Scientist: The target is a DUF1738 domain-containing protein from Arcobacteraceae.

Target sequence: MKTTTVEKLFVETVESAMSAIKFPKTKSQINGSTGRSYTKVNQLLLISSQTINKYESNEWLSKEQAESLNLSIMKDTKGTMLFSTNIKEDANNTYVDKESGEVKPFKVKTYNYYYVFNLDQLEQKKQKENKA

Starting binder: NEEFEEDFDEDDVIDGLKEFFEAIWEIMKRRGISSKPLENKLRSFLKIKDRKEFKRAFRENREELLREARKLAREL

Here is the predicted structure of the unmutated complex.
Amino acid sequence: MKTTTVEKLFVETVESAMSAIKFPKTKSQINGSTGRSYTKVNQLLLISSQTINKYESNEWLSKEQAESLNLSIMKDTKGTMLFSTNIKEDANNTYVDKESGEVKPFKVKTYNYYYVFNLDQLEQKKQKENKA
Amino acid sequence: NEEFEEDFDEDDVIDGLKEFFEAIWEIMKRRGISSKPLENKLRSFLKIKDRKEFKRAFRENREELLREARKLAREL
Repeated sequence: MKTTTVEKLFVETVESAMSAIKFPKTKSQINGSTGRSYTKVNQLLLISSQTINKYESNEWLSKEQAESLNLSIMKDTKGTMLFSTNIKEDANNTYVDKESGEVKPFKVKTYNYYYVFNLDQLEQKKQKENKA
Repeated sequence: NEEFEEDFDEDDVIDGLKEFFEAIWEIMKRRGISSKPLENKLRSFLKIKDRKEFKRAFRENREELLREARKLAREL
């Protein structure tokens, strides 16, 4: 079965998020493992997903974090795409620092994707039976 | 009433939208995703510094942005 490309999924995520954006105050979304708040762009993505899917929880976990807490992802659910930002030095794109005279690299900001799941999409794993 | 968790307010939404548009712009260029109408809109939004102006522009252009994104998704 043909599936959606990453580029198509990205554009569909853009459409979905824009369709759900609201400006009134709302509850911040948090990482359910660390308790930390997400970046503003990821807050927007999470709030949009929460609104569209009618999730009650404001807590989210990656698959790996859910597994660490003995939680499994419910069948037929999809994660919410978030962005991670990388700032890298580009050794091939440099400038001369006027104060020091040294050649220094420019910094480049790039974006990667990752997926998280609302607590409403997770359930407790059953304890494995002892093997004979 | 003042015992709330941190809120994500209107200014936060606008700031998040600016970063969202920056991310879309960077990813489209890096991945070779092309749409002149969408790119033109993104470019114009990224020049807007004032939050109230940004919000107004987004509200006025939301439906066109959605149509162009939807069209692009179908082409991909």

Colleague: All structures here, and all verdicts on whether a change strengthens, weakens or preserves binding, are computed rather than measured.

Scientist: What does D9G/F20I/E26D do to the binder?

Colleague: Predicted affinity decreases sharply, so the starting design stays. In the binder's first helix, F20 lies against target V14, A17, V41, L45 and F83. The smaller I20 trades V14 and A17 for T13 and L44. D26 keeps its contact with target Y111, while position 9 is marginal either way. Binder D7 also loses its salt bridge to target K25. No single substitution can be blamed.

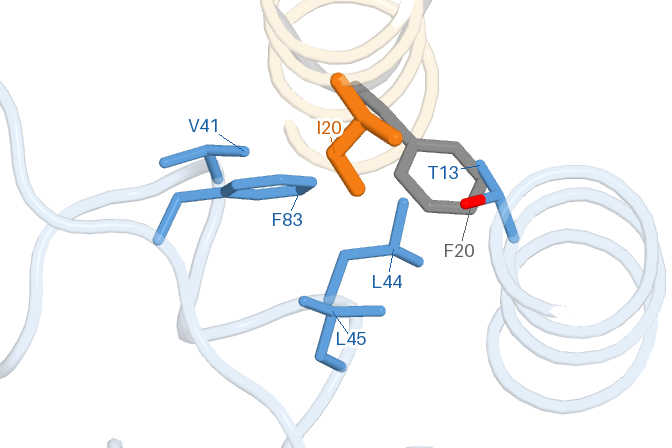
F20I near target T13, V41, L44, L45 and F83, with the old binder overlaid on the new pose; close-ups show old side chains gray, new ones orange and target residues blue. The close-ups each come from a single predicted structure, whose polar contacts are dashed; the text goes by what most predictions agree on, which may be fewer bonds.

Scientist: And E6Q/L65E?

Colleague: It ranks about the same and is not adopted. In the binder's opening loop, position 6 loses its backbone hydrogen bonds to target S28. In the third helix, the charged E65 gives up leucine's contact with target M18. Neither interaction seems essential here.

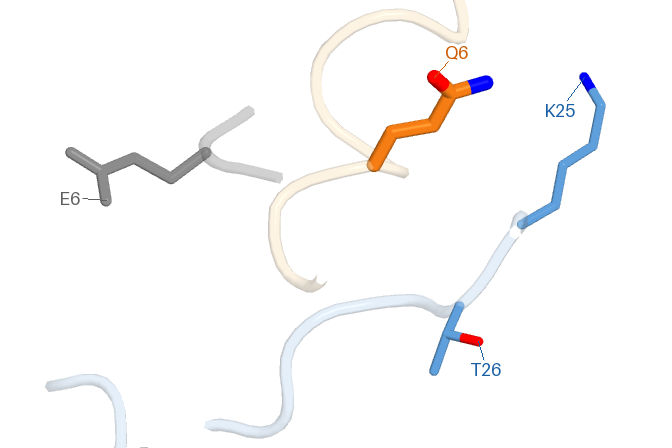
E6Q with target K25 and T26.

Scientist: How does I14L/F20H fare?

Colleague: Computed binding goes down steeply, and the pair is dropped. Binder I14 originally rests on target F23, and F20 occupies a hydrophobic patch that may suit polar histidine poorly. The variant cannot be placed reliably, so its new contacts are unknown.

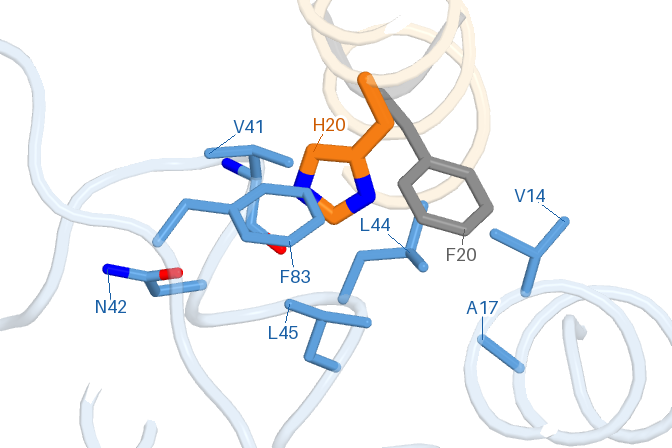
F20H laid onto the earlier pose, among target V14, A17, V41, L44, L45 and F83.

Scientist: What about V13D/E22M/M28I?

Colleague: That is predicted to be severely damaging, with no dependable model of the complex, so we keep the original. Of these first-helix residues, only V13 has a firm contact, with target F23. Putting a carboxylate against that ring is a plausible cost, though the other substitutions may contribute.

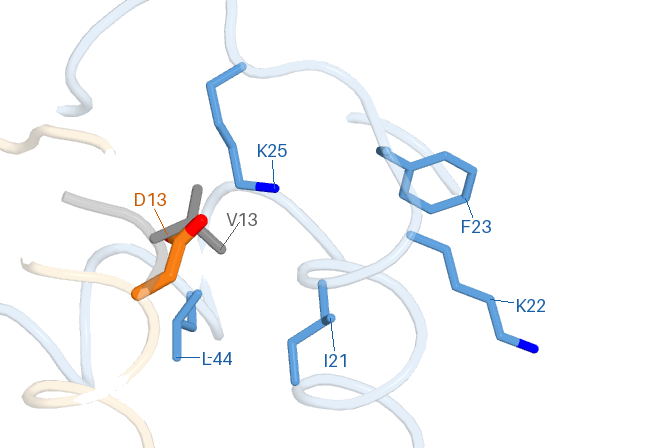
V13D near target I21, K22, F23, K25 and L44.

Scientist: Suppose the binder carries L17K/E19R.

Colleague: It ranks far worse and is discarded. In the starting design, L17 touches target L44 and E19 touches target V41. The variant's placement is uncertain, but I suspect that lysine is hard to bury there, and that added positive charge is unwelcome near target K40.

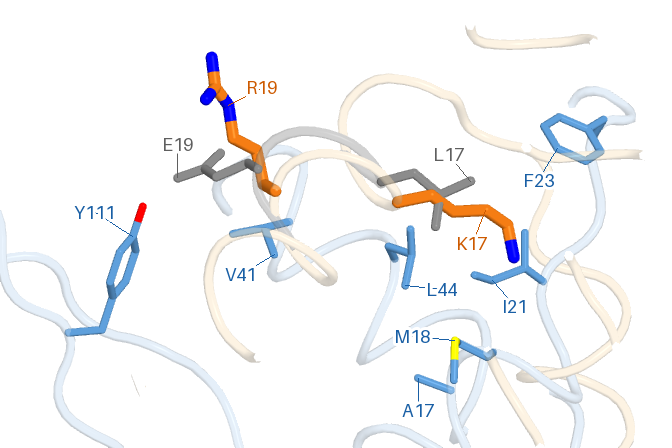
L17K/E19R laid onto the earlier pose, near target I21, F23, V41, L44 and Y111.

Scientist: What happens with R67K/A69L, in the third helix?

Colleague: Predicted affinity increases, making this the best design so far. Binder A69 reaches only target E15, whereas leucine extends to V11 and M18 as well. Position 67 makes no lasting contact with either side chain. Fuller hydrophobic coverage of the target helix is the likely benefit, although the substitutions are not tested separately.

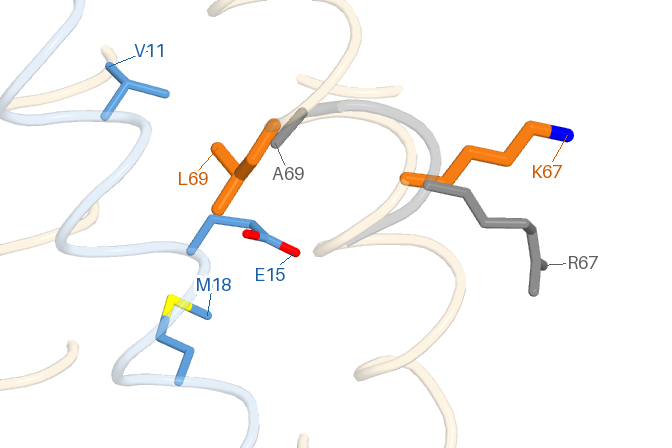
R67K/A69L with target V11, E15 and M18.

Scientist: From there, what does D7E/R62P do?

Colleague: Computed binding drops a long way, so neither is carried forward. Binder E7 preserves the salt bridge to target K25. Proline at 62 touches target M18 but loses arginine's hydrogen bonds to the backbone of M18, S19 and I21, and it may distort the third helix. The binder also moves, taking its E10, V13 and I14 off target F23.

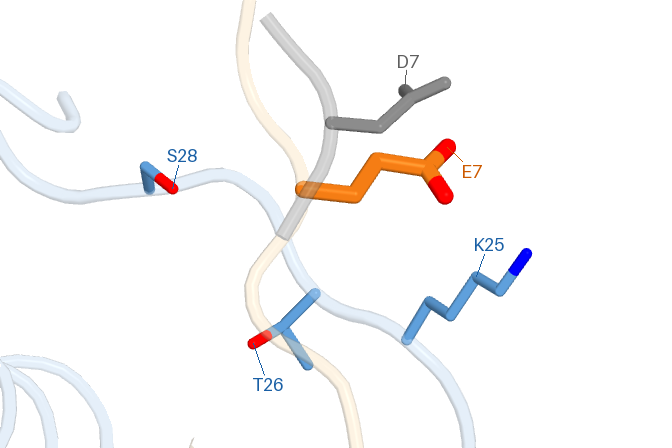
D7E beside target K25, T26 and S28.

Scientist: And E6A/E10V/F21M?

Colleague: It is predicted to be tolerated, with no gain to keep. Binder A6 meets target K25 and T26 instead of bonding to S28, V10 moves from target F23 to P24, and M21 lacks the contact F21 makes with target M18. The binder settles differently, and new contacts from its V13 and L17 to target A20 and A17 may compensate.

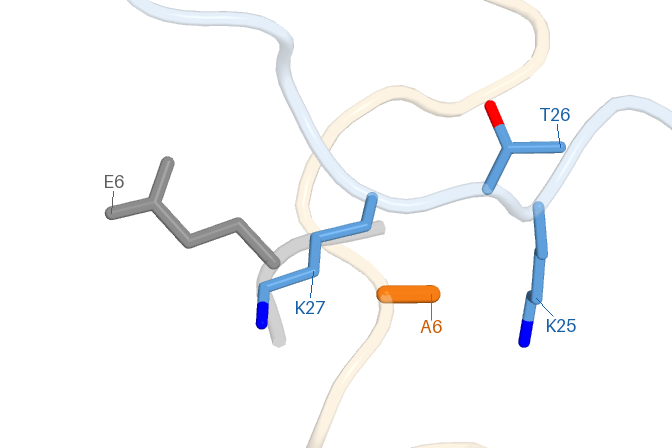
E6A with target K25, T26 and K27.

Scientist: How about the shorter side chains of E10D/L66V?

Colleague: Predicted affinity holds steady, and the best design so far stands. Binder D10 still touches target F23. In the third helix, V66 retains target E15 and M18 but no longer reaches S19. The extra length appears dispensable in this pair.

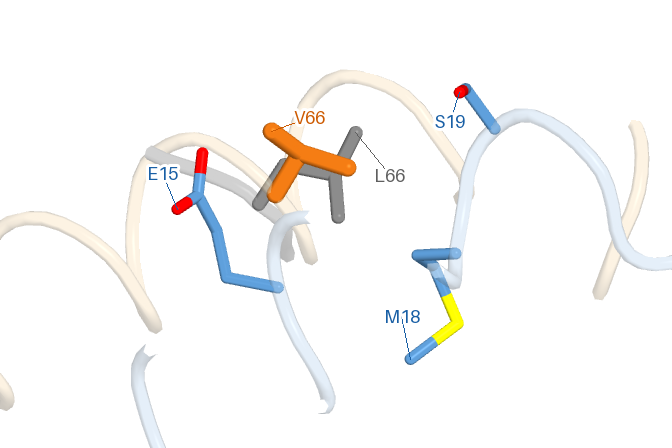
L66V facing target E15, M18 and S19.

Scientist: What comes of E10M/I27H/F58R?

Colleague: A large predicted loss of affinity, so it is set aside. Binder E10 normally meets target F23, I27 meets target E7 and F10, and F58, in the third helix, covers target M18 and F23. No trustworthy pose emerges. Replacing two hydrophobic contact residues with polar or charged ones could account for that.

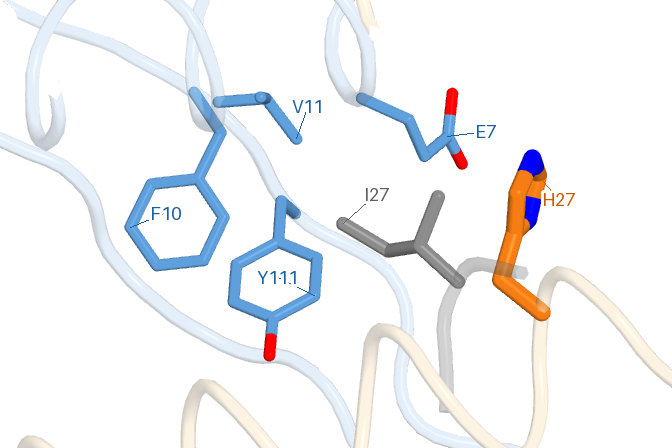
I27H near target E7, F10, V11 and Y111.

Scientist: Take R30T/L65Y/R70F.

Colleague: It ranks much worse and goes no further. Binder R30 and R70 form salt bridges with target E7 and E15, which neutral replacements cannot do. T30 and Y65 fall out of contact, and F70 meets target V11 as the binder repositions. Lost charge pairing with that acidic helix is a reasonable explanation, though several contacts with target F23 vanish too.

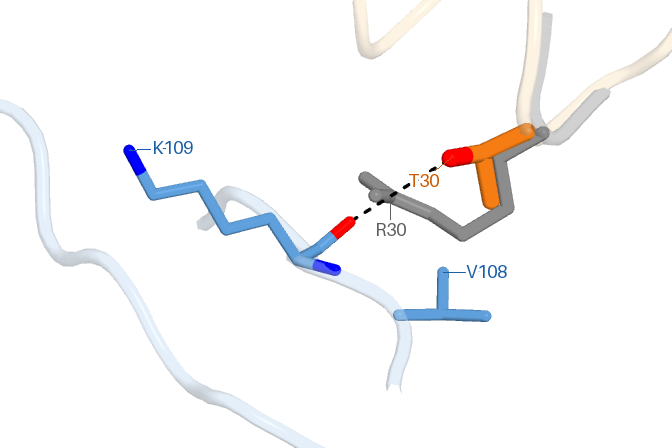
R30T with target V108 and K109.

Scientist: What does E6Q/L66K give?

Colleague: Computed binding goes up, and this becomes the best design so far. Binder Q6 keeps the backbone hydrogen bonds to target S28 this time. Like leucine, K66 lies along target E15 and M18, but it adds a salt bridge to E15 and hydrogen bonds to S19 and the E15 backbone. Lysine's hydrocarbon stem and charged tip seem well matched to this mixed surface, though both substitutions share the result.

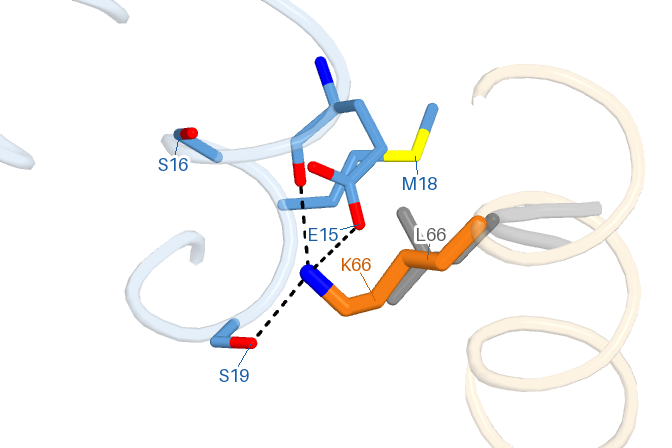
L66K facing target E15, S16, M18 and S19.

Scientist: Then what about F8H/K66N?

Colleague: The ranking hardly moves, so we keep F8 and K66. In the binder's loop, F8 nestles among target K40, Q43, L44 and I47 and bonds to the T26 backbone, all of which H8 loses. N66 touches target E15 and S19 without the salt bridge. Binder V13 picks up target I47, but the contacts don't really explain why so much loss is tolerated.

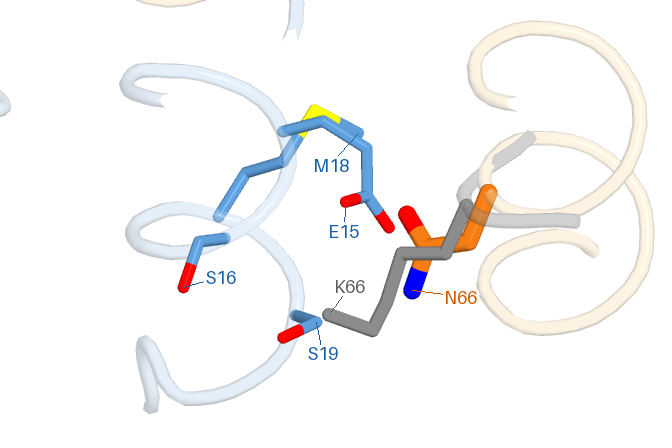
K66N facing target E15, S16, M18 and S19.

Scientist: And E10D/F20L?

Colleague: Predicted affinity decreases, and the pair is rejected. Binder D10 keeps target F23, while L20 retains target V14, V41 and L45 and exchanges L44 for F83. Elsewhere, binder L17 leaves target F23 and F21 leaves target M18. E10D was tolerated in another pairing, so suspicion leans toward leucine, though these contacts give no clear cause.

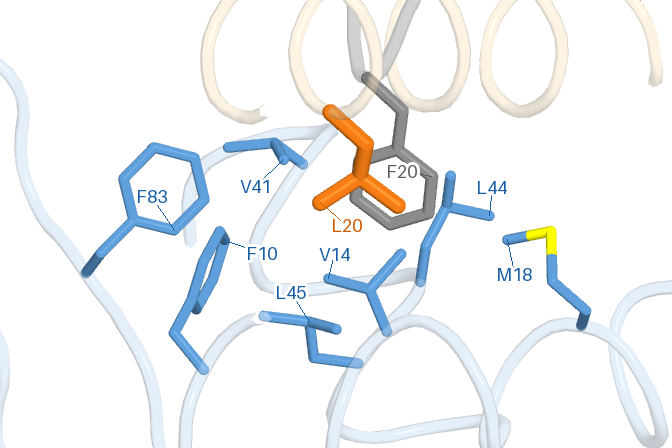
F20L among target F10, V14, M18, V41, L44, L45 and F83.

Scientist: How does E19I/F21H turn out?

Colleague: It is predicted to be highly damaging and is left behind. Binder I19 touches target V41 as glutamate did, while H21 loses target M18, and the opening loop loses contacts with target K27 and S28. Similar losses were tolerated earlier, so they don't explain the size of the drop.

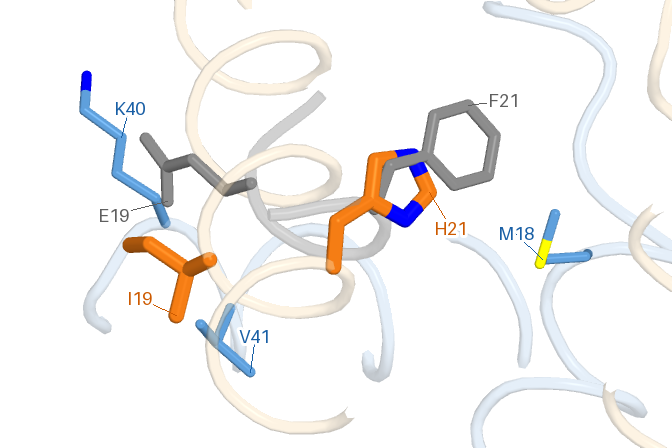
E19I/F21H near target M18, K40 and V41.

Scientist: What about Q6T/D7E/A23S?

Colleague: Computed binding is essentially unchanged, so the best design so far remains. Binder T6 still pairs with the backbone of target S28, E7 keeps the salt bridge to target K25, and S23 touches target F10 as alanine did. A backbone bond can survive a change of side chain, which may explain the freedom at position 6.

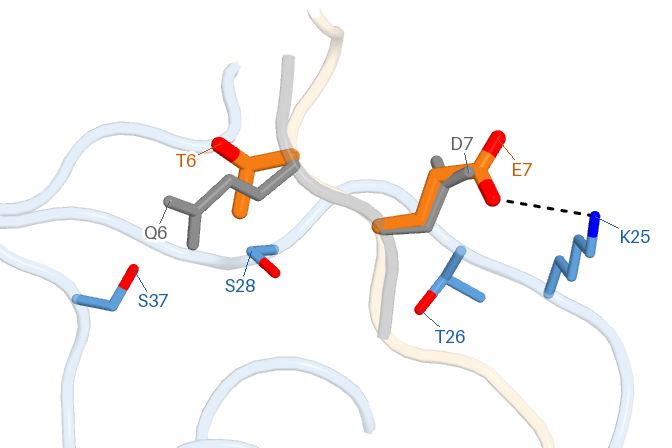
Q6T/D7E with target K25, T26, S28 and S37.

Scientist: And R30K/K41L?

Colleague: It ranks level and isn't taken up. Binder K30 maintains the salt bridge to target E7 and adds a hydrogen bond to the K109 backbone, suggesting that either positive side chain can serve. Position 41, in the binder's second helix, stays clear of the target.

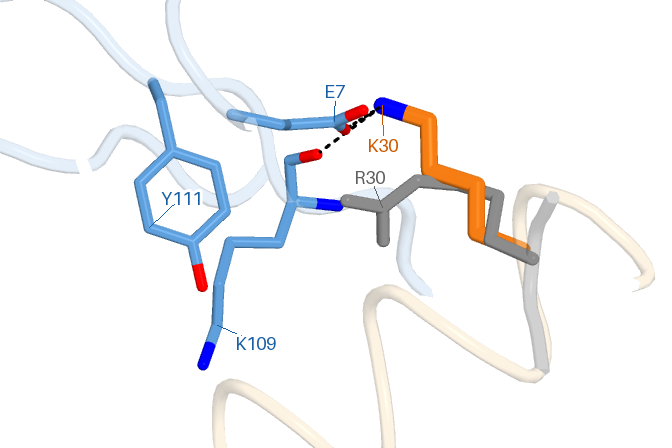
R30K with target E7, K109 and Y111.

Scientist: What is the effect of E5K/D7E/F20I?

Colleague: The combination is predicted to be advantageous and becomes the best design so far. Binder K5 gives up glutamate's salt bridge to target K27 but makes backbone hydrogen bonds with target S28 and S37. E7 preserves aspartate's contacts, and I20 keeps target V14 and V41 while losing L44 and L45. Better seating of the loop might be responsible. F20I also appeared in the first step, which ranked far worse, so its value cannot be judged apart from the surrounding sequence.

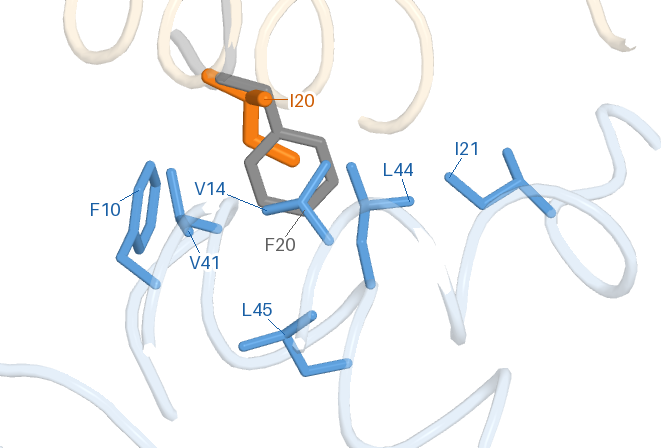
F20I among target F10, V14, I21, V41, L44 and L45.

Scientist: What does G16T/L17Q do?

Colleague: Computed binding goes down, so it is not kept. Binder T16 touches target K40, V41 and L44, which glycine only grazes. However, Q17 largely loses leucine's hold on target I21, F23 and L44, and binder D12 loses its salt bridge to target K40. Crowding at 16 or polarity at 17 could be the cost, the latter echoing the variant containing L17K.

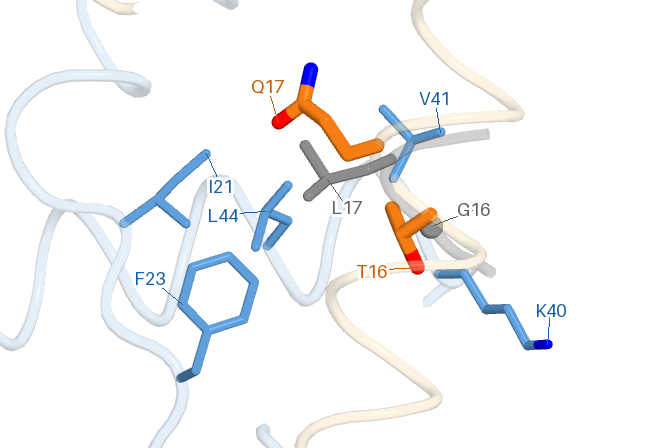
G16T/L17Q near target I21, F23, K40, V41 and L44.

Scientist: Which design is best overall?

Colleague: The one carrying E5K/E6Q/D7E/F20I/L66K/R67K/A69L. It ranks far better than the start, and its interface is predicted with confidence.

Final binder: NEEFKQEFDEDDVIDGLKEIFEAIWEIMKRRGISSKPLENKLRSFLKIKDRKEFKRAFRENREELKKELRKLAREL

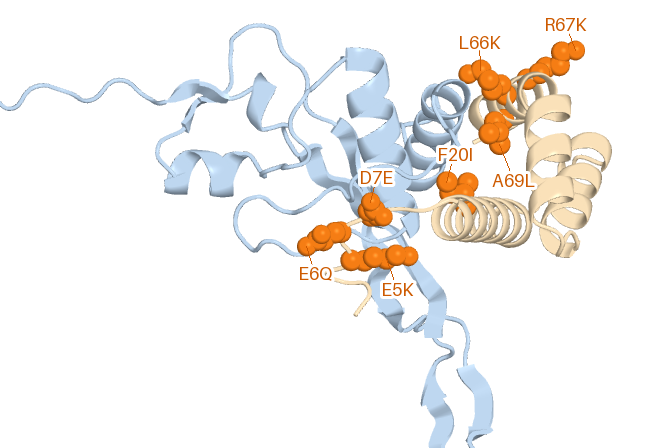
The final complex, with the target pale blue, the binder pale orange and side chains that differ from the start as orange spheres.

Scientist: So what does this target want from a binder?

Colleague: The predictions favor a hydrophobic center with charge pairs around it. Binder V13, I14, L17, F54 and F58 gather around target F23, with I21, M18 and L44 alongside. Binder position 20 takes phenylalanine or, in some contexts, isoleucine against target V14 and V41. Binder I27 covers target F10, and leucine at 69 reaches target V11.

Positive side chains at binder 30 and 31 complement target E7, and those at 66 and 70 complement target E15, although 66 also accepts neutral residues. Acidic residues at binder 7, 12 and 15 pair with target K25 and K40. Binder R62 bonds to the target backbone around M18 to I21, while the opening loop attaches largely through backbone hydrogen bonds and tolerates varied side chains at 6.

The predictions disfavor variants with polar or charged residues at binder 13, 17, 20, 27 or 58, proline at 62, or both 30 and 70 made neutral. Every step combines substitutions, so these preferences for individual positions remain inferences.